# Nanobody recognition of a plasmid stabilization protein from Bacillota

Target, the plasmid stabilization protein: MKMEYEIIFSPRARKDFKKIDRETKTKVKEALKGILAVPPKGDIKKLKGFQGRFRLRVGYWRILYSLDRKIGELIVLEILPRKDAYK

Starting nanobody, numbered sequentially along its chain: QVQLQQSGGGLVQAGGSLRLSCAASGRTFSSALMGWFRQAPGKEREFVGGIRRSRGITTYADSVRGRFTISRDDAKATVYLQMNSLKPEDTAVYYCATSPFDLGPEELQYDAIWGQGTQVTVSS

All structures were model-generated, and every effect on binding was predicted from them rather than measured.

1. From what the model said, R52Q+F101H likely diminished binding greatly relative to the starting design, the initial baseline. F101 in the binder's CDR3 had nestled among target I7, F9, L32, K29 and K33, while R52 in CDR2 lay near the like-charged target R14. The candidate had no reliable pose. A smaller, polar histidine probably suited the largely hydrophobic pocket poorly, though the two effects were not separated.

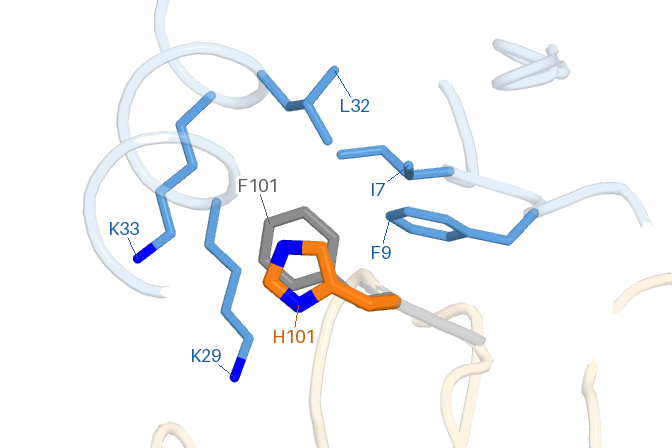
F101H beside target I7, F9, K29, L32 and K33, with the old side chain gray, the new one orange and target residues blue. Throughout, dashed lines are the polar contacts of just the one model drawn; the description keeps to bonds found in a majority of the models.

2. Once Y110L+D111S was introduced in CDR3, the nanobody became a weaker binder in the prediction. Y110 had rested against target R22, and D111 had formed a salt bridge with target K29. The substitutions removed an aromatic ring and a negative charge from beside these basic residues, but no dependable pose emerged to show which mattered.

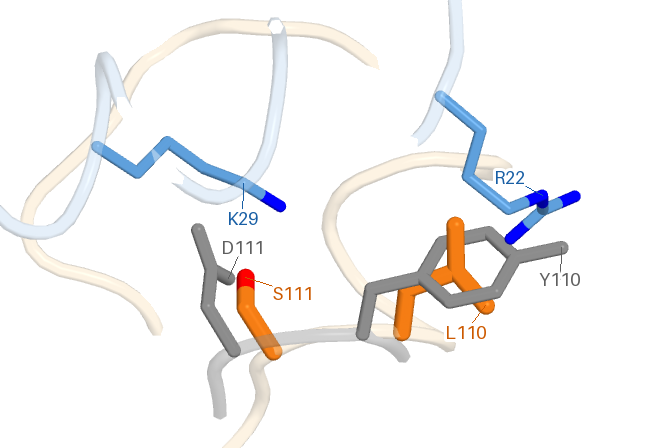
Y110L+D111S with target R22 and K29.

3. Per the model, binding after D102Q+G104A moved downward from the baseline. In CDR3, D102 had paired its backbone with target I7 and held target R14 through a hydrogen bond and a salt bridge. Q102 kept the pairing, extended it to target F9 and touched I8, but let go of R14, which position 104 only grazed before and after. Binder E107 also lost its salt bridge to target R22. These losses may have outweighed new CDR2 contacts with target E73.

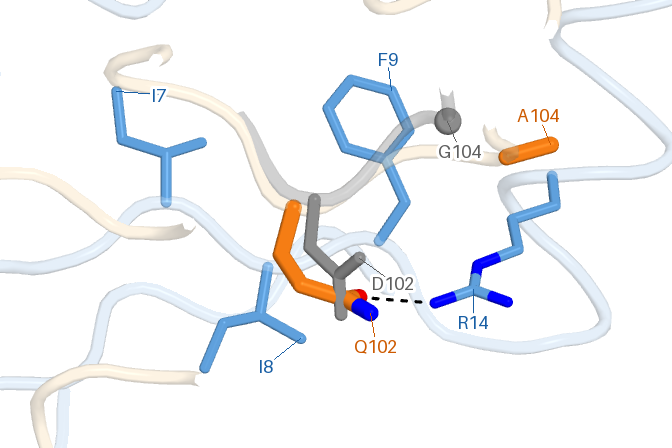
D102Q+G104A with target I7, I8, F9 and R14.

4. Computationally, the candidate carrying D102S+D111N bound very unfavorably compared with the baseline. Both aspartates became neutral, giving up the charges that had paired with target R14 and K29. The model could not place the candidate with confidence, so weakened attraction to these basic residues remained an inference.

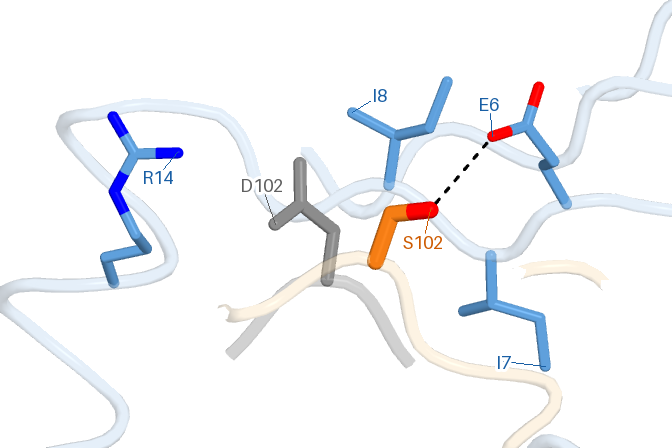
D102S with target E6, I7, I8 and R14.

5. In the computational screen, D102L+L103I was predicted to weaken binding. Leucine at 102 could not form the salt bridge with target R14, and isoleucine altered the shape of the neighboring side chain, which had lain against target F9 and F17. No trustworthy pose resulted, and the starting design remained the baseline.

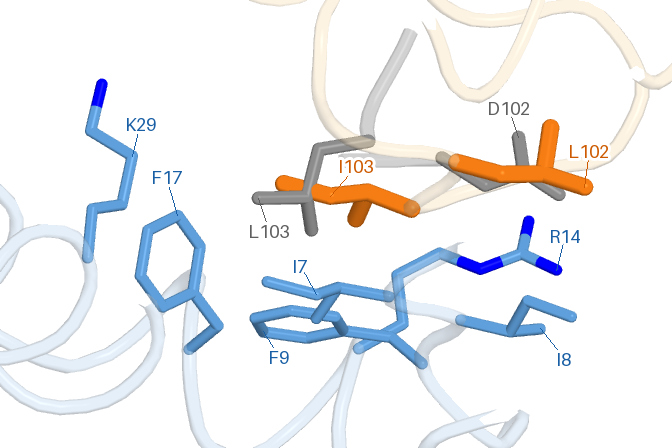
D102L+L103I with target I7, I8, F9, R14, F17 and K29.

6. From what the model said, S54R+P100R likely enhanced binding, and this candidate became the baseline. S54 in CDR2 had made no lasting contact, whereas R54 lay against target I8 and formed a salt bridge with E73. In CDR3, R100 retained proline's backbone hydrogen bond to target I7, packed against that residue, and reached the target's Y5 backbone and E4 carboxylate. Both long, positive side chains appeared to complement the acidic groups around this strand.

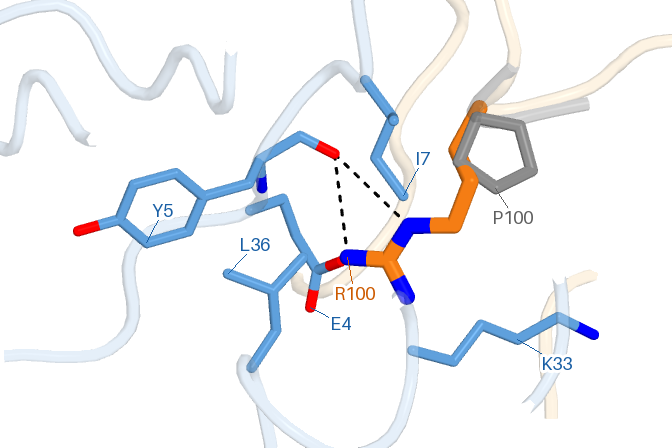
P100R with target E4, Y5, I7, K33 and L36.

7. Once D102L+L103I was introduced into this new baseline, the nanobody became a much weaker binder by prediction. D102 had again been holding target I7 and R14, now also touching I8, and L103 had covered target F9 and F17. No credible pose was found, suggesting that the added arginines could not compensate for disturbing this part of CDR3.

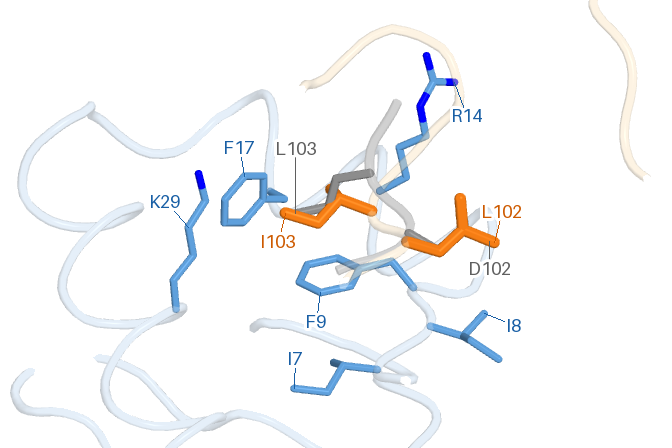
D102L+L103I with target I7, I8, F9, R14, F17 and K29.

8. Per the model, binding after F29L+Y110L fell below the baseline. Position 29 in the binder's CDR1 had no persistent contact with either side chain. L110 only brushed target R22, where tyrosine had packed, and binder E107 lost its salt bridge to that arginine. Binder R27 also approached the like-charged target K2. Loss of the broad aromatic face was one plausible cause.

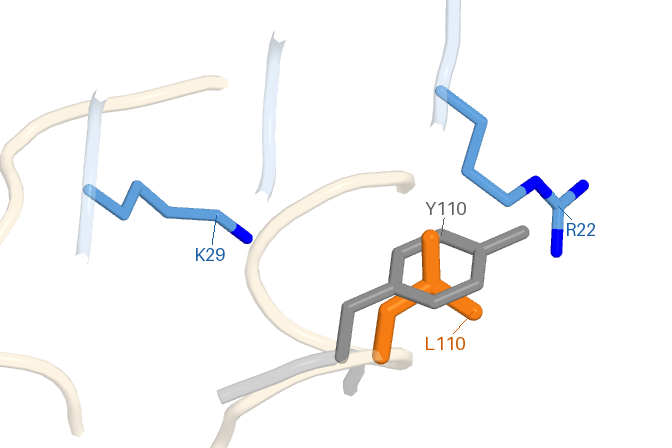
Y110L with target R22 and K29.

9. Computationally, the candidate carrying S30G+D111Y bound favorably compared with the baseline and replaced it. The local contacts did not explain this: G30 in CDR1 barely reached target E4, which serine had packed against, and Y111 gave up the salt bridge to target K29 without finding a steady partner. The pose shifted, however. Binder R52 left target R14, settled on I8 and formed salt bridges with E6 and E73. Exchanging repulsion for attraction may have outweighed the losses, which included the bridges from binder R54 to target E73 and binder R100 to target E4.

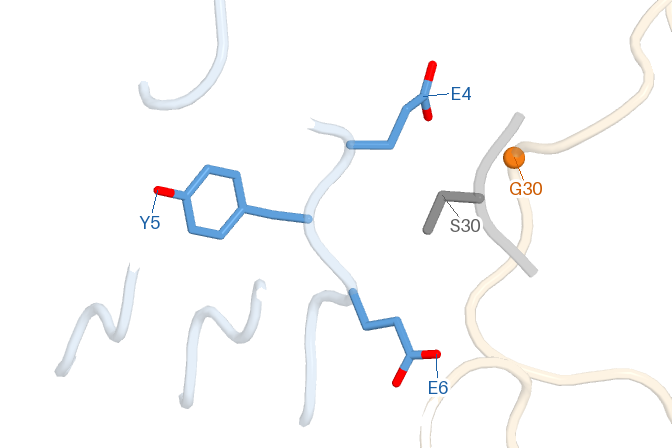
S30G with target E4, Y5 and E6.

10. In the computational screen, G30I+R54G was predicted to weaken binding. I30 made only glancing contact with target E4 and Y5. R54 had packed on target E6 and hydrogen-bonded to the I71 backbone, whereas G54 kept only the main-chain bond to E6. Binder R52 also lost both salt bridges, suggesting a looser hold by CDR2 as a whole.

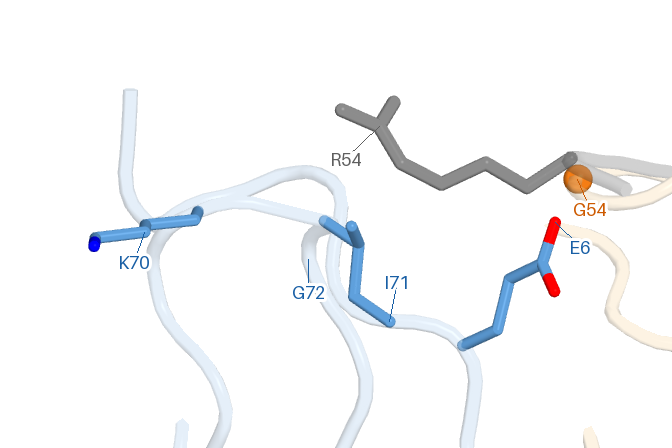
R54G with target E6, K70, I71 and G72.

11. From what the model said, R54S+Y111D likely diminished binding. These reversions restored the salt bridge from binder D111 to target K29, but S54 kept none of the arginine's contacts. The pose shifted, and binder R52 left target E6, I8 and E73 to sit near R14 again. The recovered bridge appeared to be worth less than the CDR2 arrangement that was lost.

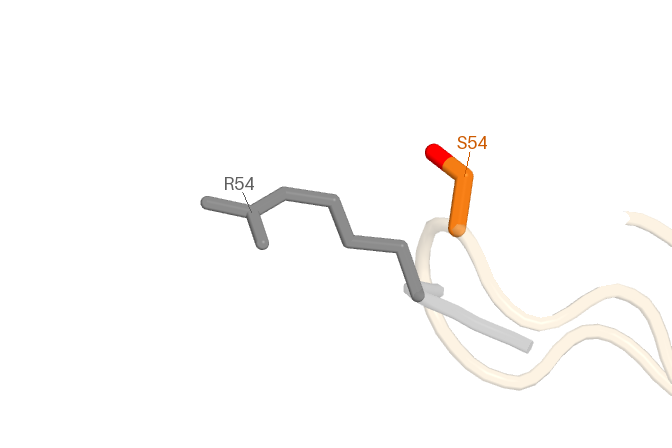
R54S, with the old binder laid onto the new pose and no target residue close enough to be drawn.

12. Once L103I was introduced alone, the nanobody became a much weaker binder in the model. Isoleucine still contacted target F9 and F17, but binder F101 lost its packing on F9, and binder R52 lost its salt bridges to target E6 and E73. Isoleucine branches closer to the backbone than leucine, which may have displaced the loop. Equal size and similar hydrophobicity were not enough.

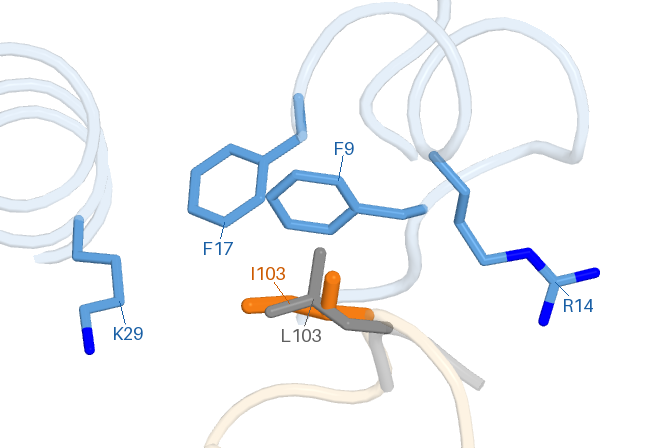
L103I with target F9, R14, F17 and K29.

13. Per the model, binding after Q109E moved downward from the baseline. Q109 in CDR3 had no regular partner, and glutamate gained a salt bridge with target K25. Meanwhile, binder R52 lost its contacts with target E6, I8 and E73. The new ion pair may have drawn the nanobody away from a more valuable fit elsewhere.

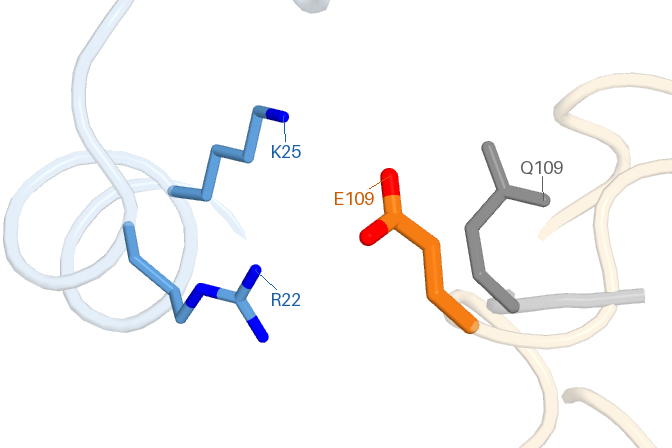
Q109E with target R22 and K25.

14. Computationally, the candidate carrying F101L+G104I bound far less favorably than the baseline, and its pose was uncertain. Leucine offered less surface than phenylalanine to the pocket of target I7, F9, K29, L32 and K33. Isoleucine added bulk and stiffness where glycine had just skimmed target R14. Either an underfilled pocket or a strained loop could have been responsible.

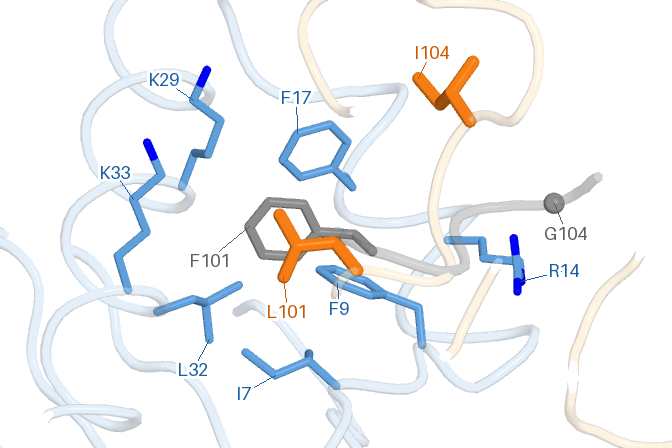
F101L+G104I with target I7, F9, R14, F17, K29, L32 and K33.

15. In the computational screen, S99D was predicted to strengthen binding, and it was carried into the baseline. Neither side chain at this CDR3 position made steady contact with the target. Binder Y110 gained packing on target K25, while binder R52 lost its salt bridge to target E6. An indirect effect on loop shape was possible, but the contacts gave no clear explanation.

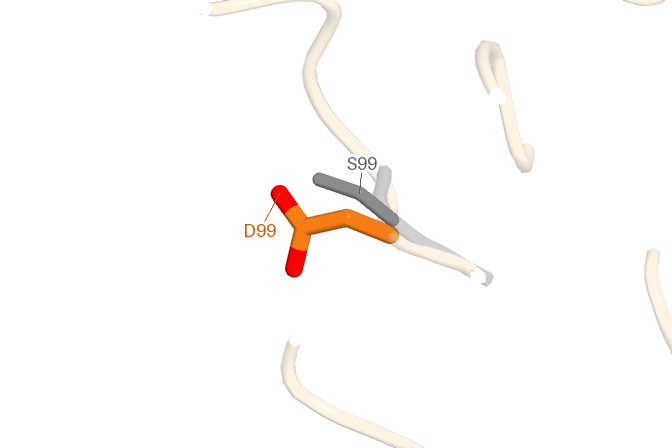
S99D, with no target residue close enough to be drawn.

16. From what the model said, R54S on its own likely diminished binding. R54 had lain across target E6 and hydrogen-bonded to the backbone of E4, I71 and G72. Serine kept the main-chain bond to E6 and made hydrogen bonds to target E6 and E73, but lost the packing and those three backbone partners. Arginine's reach and multiple donors probably accounted for its advantage.

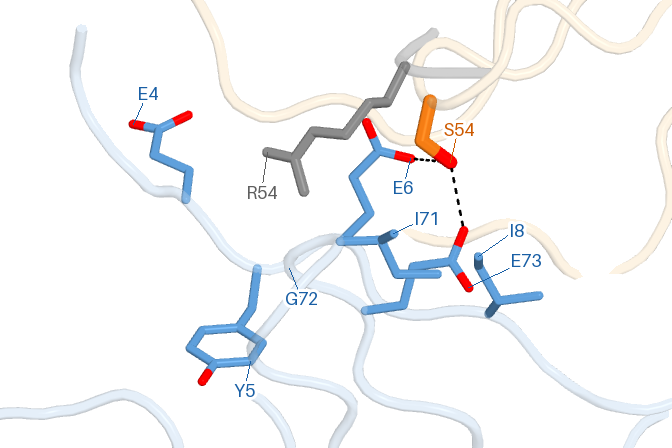
R54S with target E4, Y5, E6, I8, I71, G72 and E73.

17. Once F101L+L103A was introduced, the nanobody was predicted to become a far weaker binder. Both side chains shrank, one in the pocket beside target I7 and L32 and the other over target F9 and F17. No convincing pose remained, consistent with the loss of much of the interface's hydrophobic core.

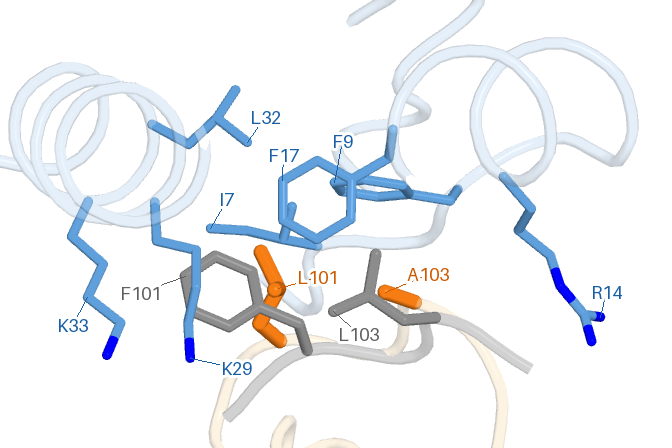
F101L+L103A with target I7, F9, R14, F17, K29, L32 and K33.

18. Per the model, binding after D102G+L103K dropped sharply from the baseline. D102 had paired with the backbone of target I7 and F9, touched I8 and formed a salt bridge with R14. Glycine removed its charge, while lysine put a positive charge where leucine had met target F9 and F17. Both changes seemed ill suited to this surface, though the pose was too uncertain to confirm either explanation.

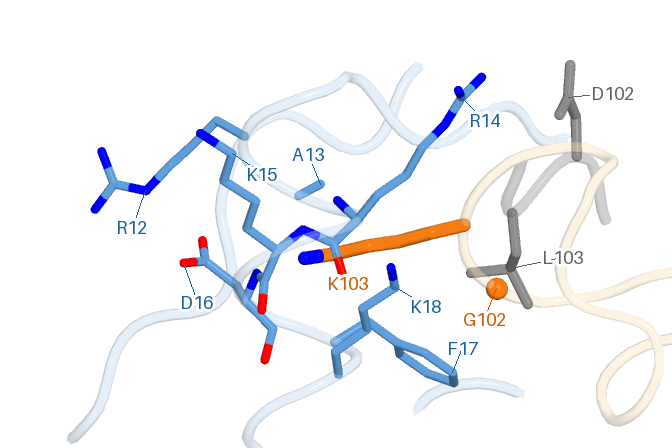
D102G+L103K, laid onto the earlier design's pose, with target R12, A13, R14, K15, D16, F17 and K18.

19. Computationally, the candidate carrying R52H+R54K bound much less favorably than the baseline. H52 still rested on target I8 and gained a hydrogen bond to E6, but lacked the salt bridge to E73. K54 kept the bonds to the backbone of target E4, I71 and G72, yet lost its main-chain bond to E6. Binder Y110 also left target K25. The arginines' guanidinium groups may have mattered, although these modest contact changes did not fully explain so large a decline.

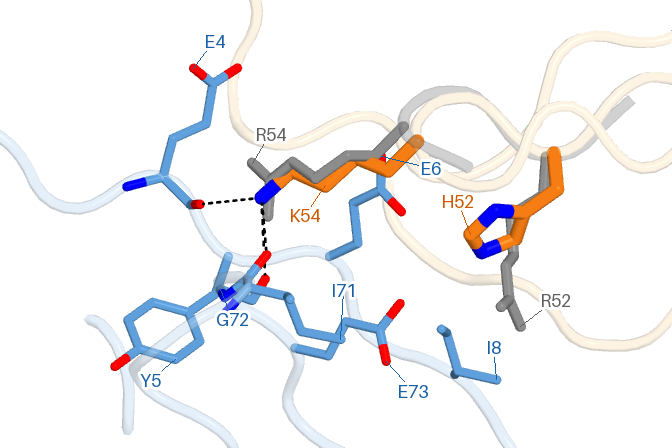
R52H+R54K with target E4, Y5, E6, I8, I71, G72 and E73.

The best design overall was candidate 15, carrying S30G+S54R+S99D+P100R+D111Y. It was predicted to bind far better than the starting nanobody, with moderate confidence in its modeled interface.

Final sequence: QVQLQQSGGGLVQAGGSLRLSCAASGRTFGSALMGWFRQAPGKEREFVGGIRRRRGITTYADSVRGRFTISRDDAKATVYLQMNSLKPEDTAVYYCATDRFDLGPEELQYYAIWGQGTQVTVSS

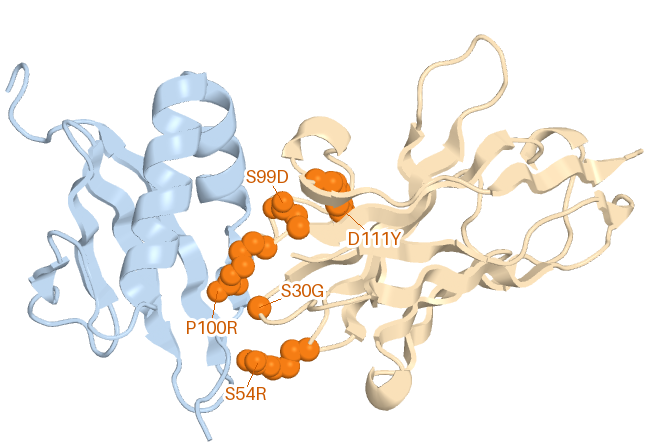
The final complex, with the target pale blue, the binder pale orange and the side chains that differ from the start shown as orange spheres.

Against this target, the predictions favored a CDR3 that combined backbone pairing with closely fitted hydrophobic side chains. Binder F101 filled the pocket of target I7, F9, K29, L32 and K33, and binder L103 covered target F9 and F17. Between them, binder D102 paired with the target strand and offered an acid to R14. Every candidate that altered one of these three fared worse, although only L103I was tested alone.

Around the target's acidic E4, E6 and E73, the predictions favored long, positive hydrogen-bond donors. Binder R52 and R55 formed salt bridges with target E73, and binder R53 with target E6, while binder R54 and R100 reached the target backbone. The evidence was clearest for R54, where serine alone lowered predicted binding. At the periphery, binder Y110 lay against target F17 and K25, and binder E107 paired with target K18. Binder G30, D99 and Y111 belonged to the favored design without any clear direct role.

The predictions argued against shrinking or adding polarity to the hydrophobic pair at 101 and 103, branching near the backbone at 103, neutralizing 102, and shortening the CDR2 arginines at 52 and 54. Nor did they favor salt bridges for their own sake: candidates that gained one to target K25 or K29 fared worse when binder R52 lost its hold on target I8 and E73.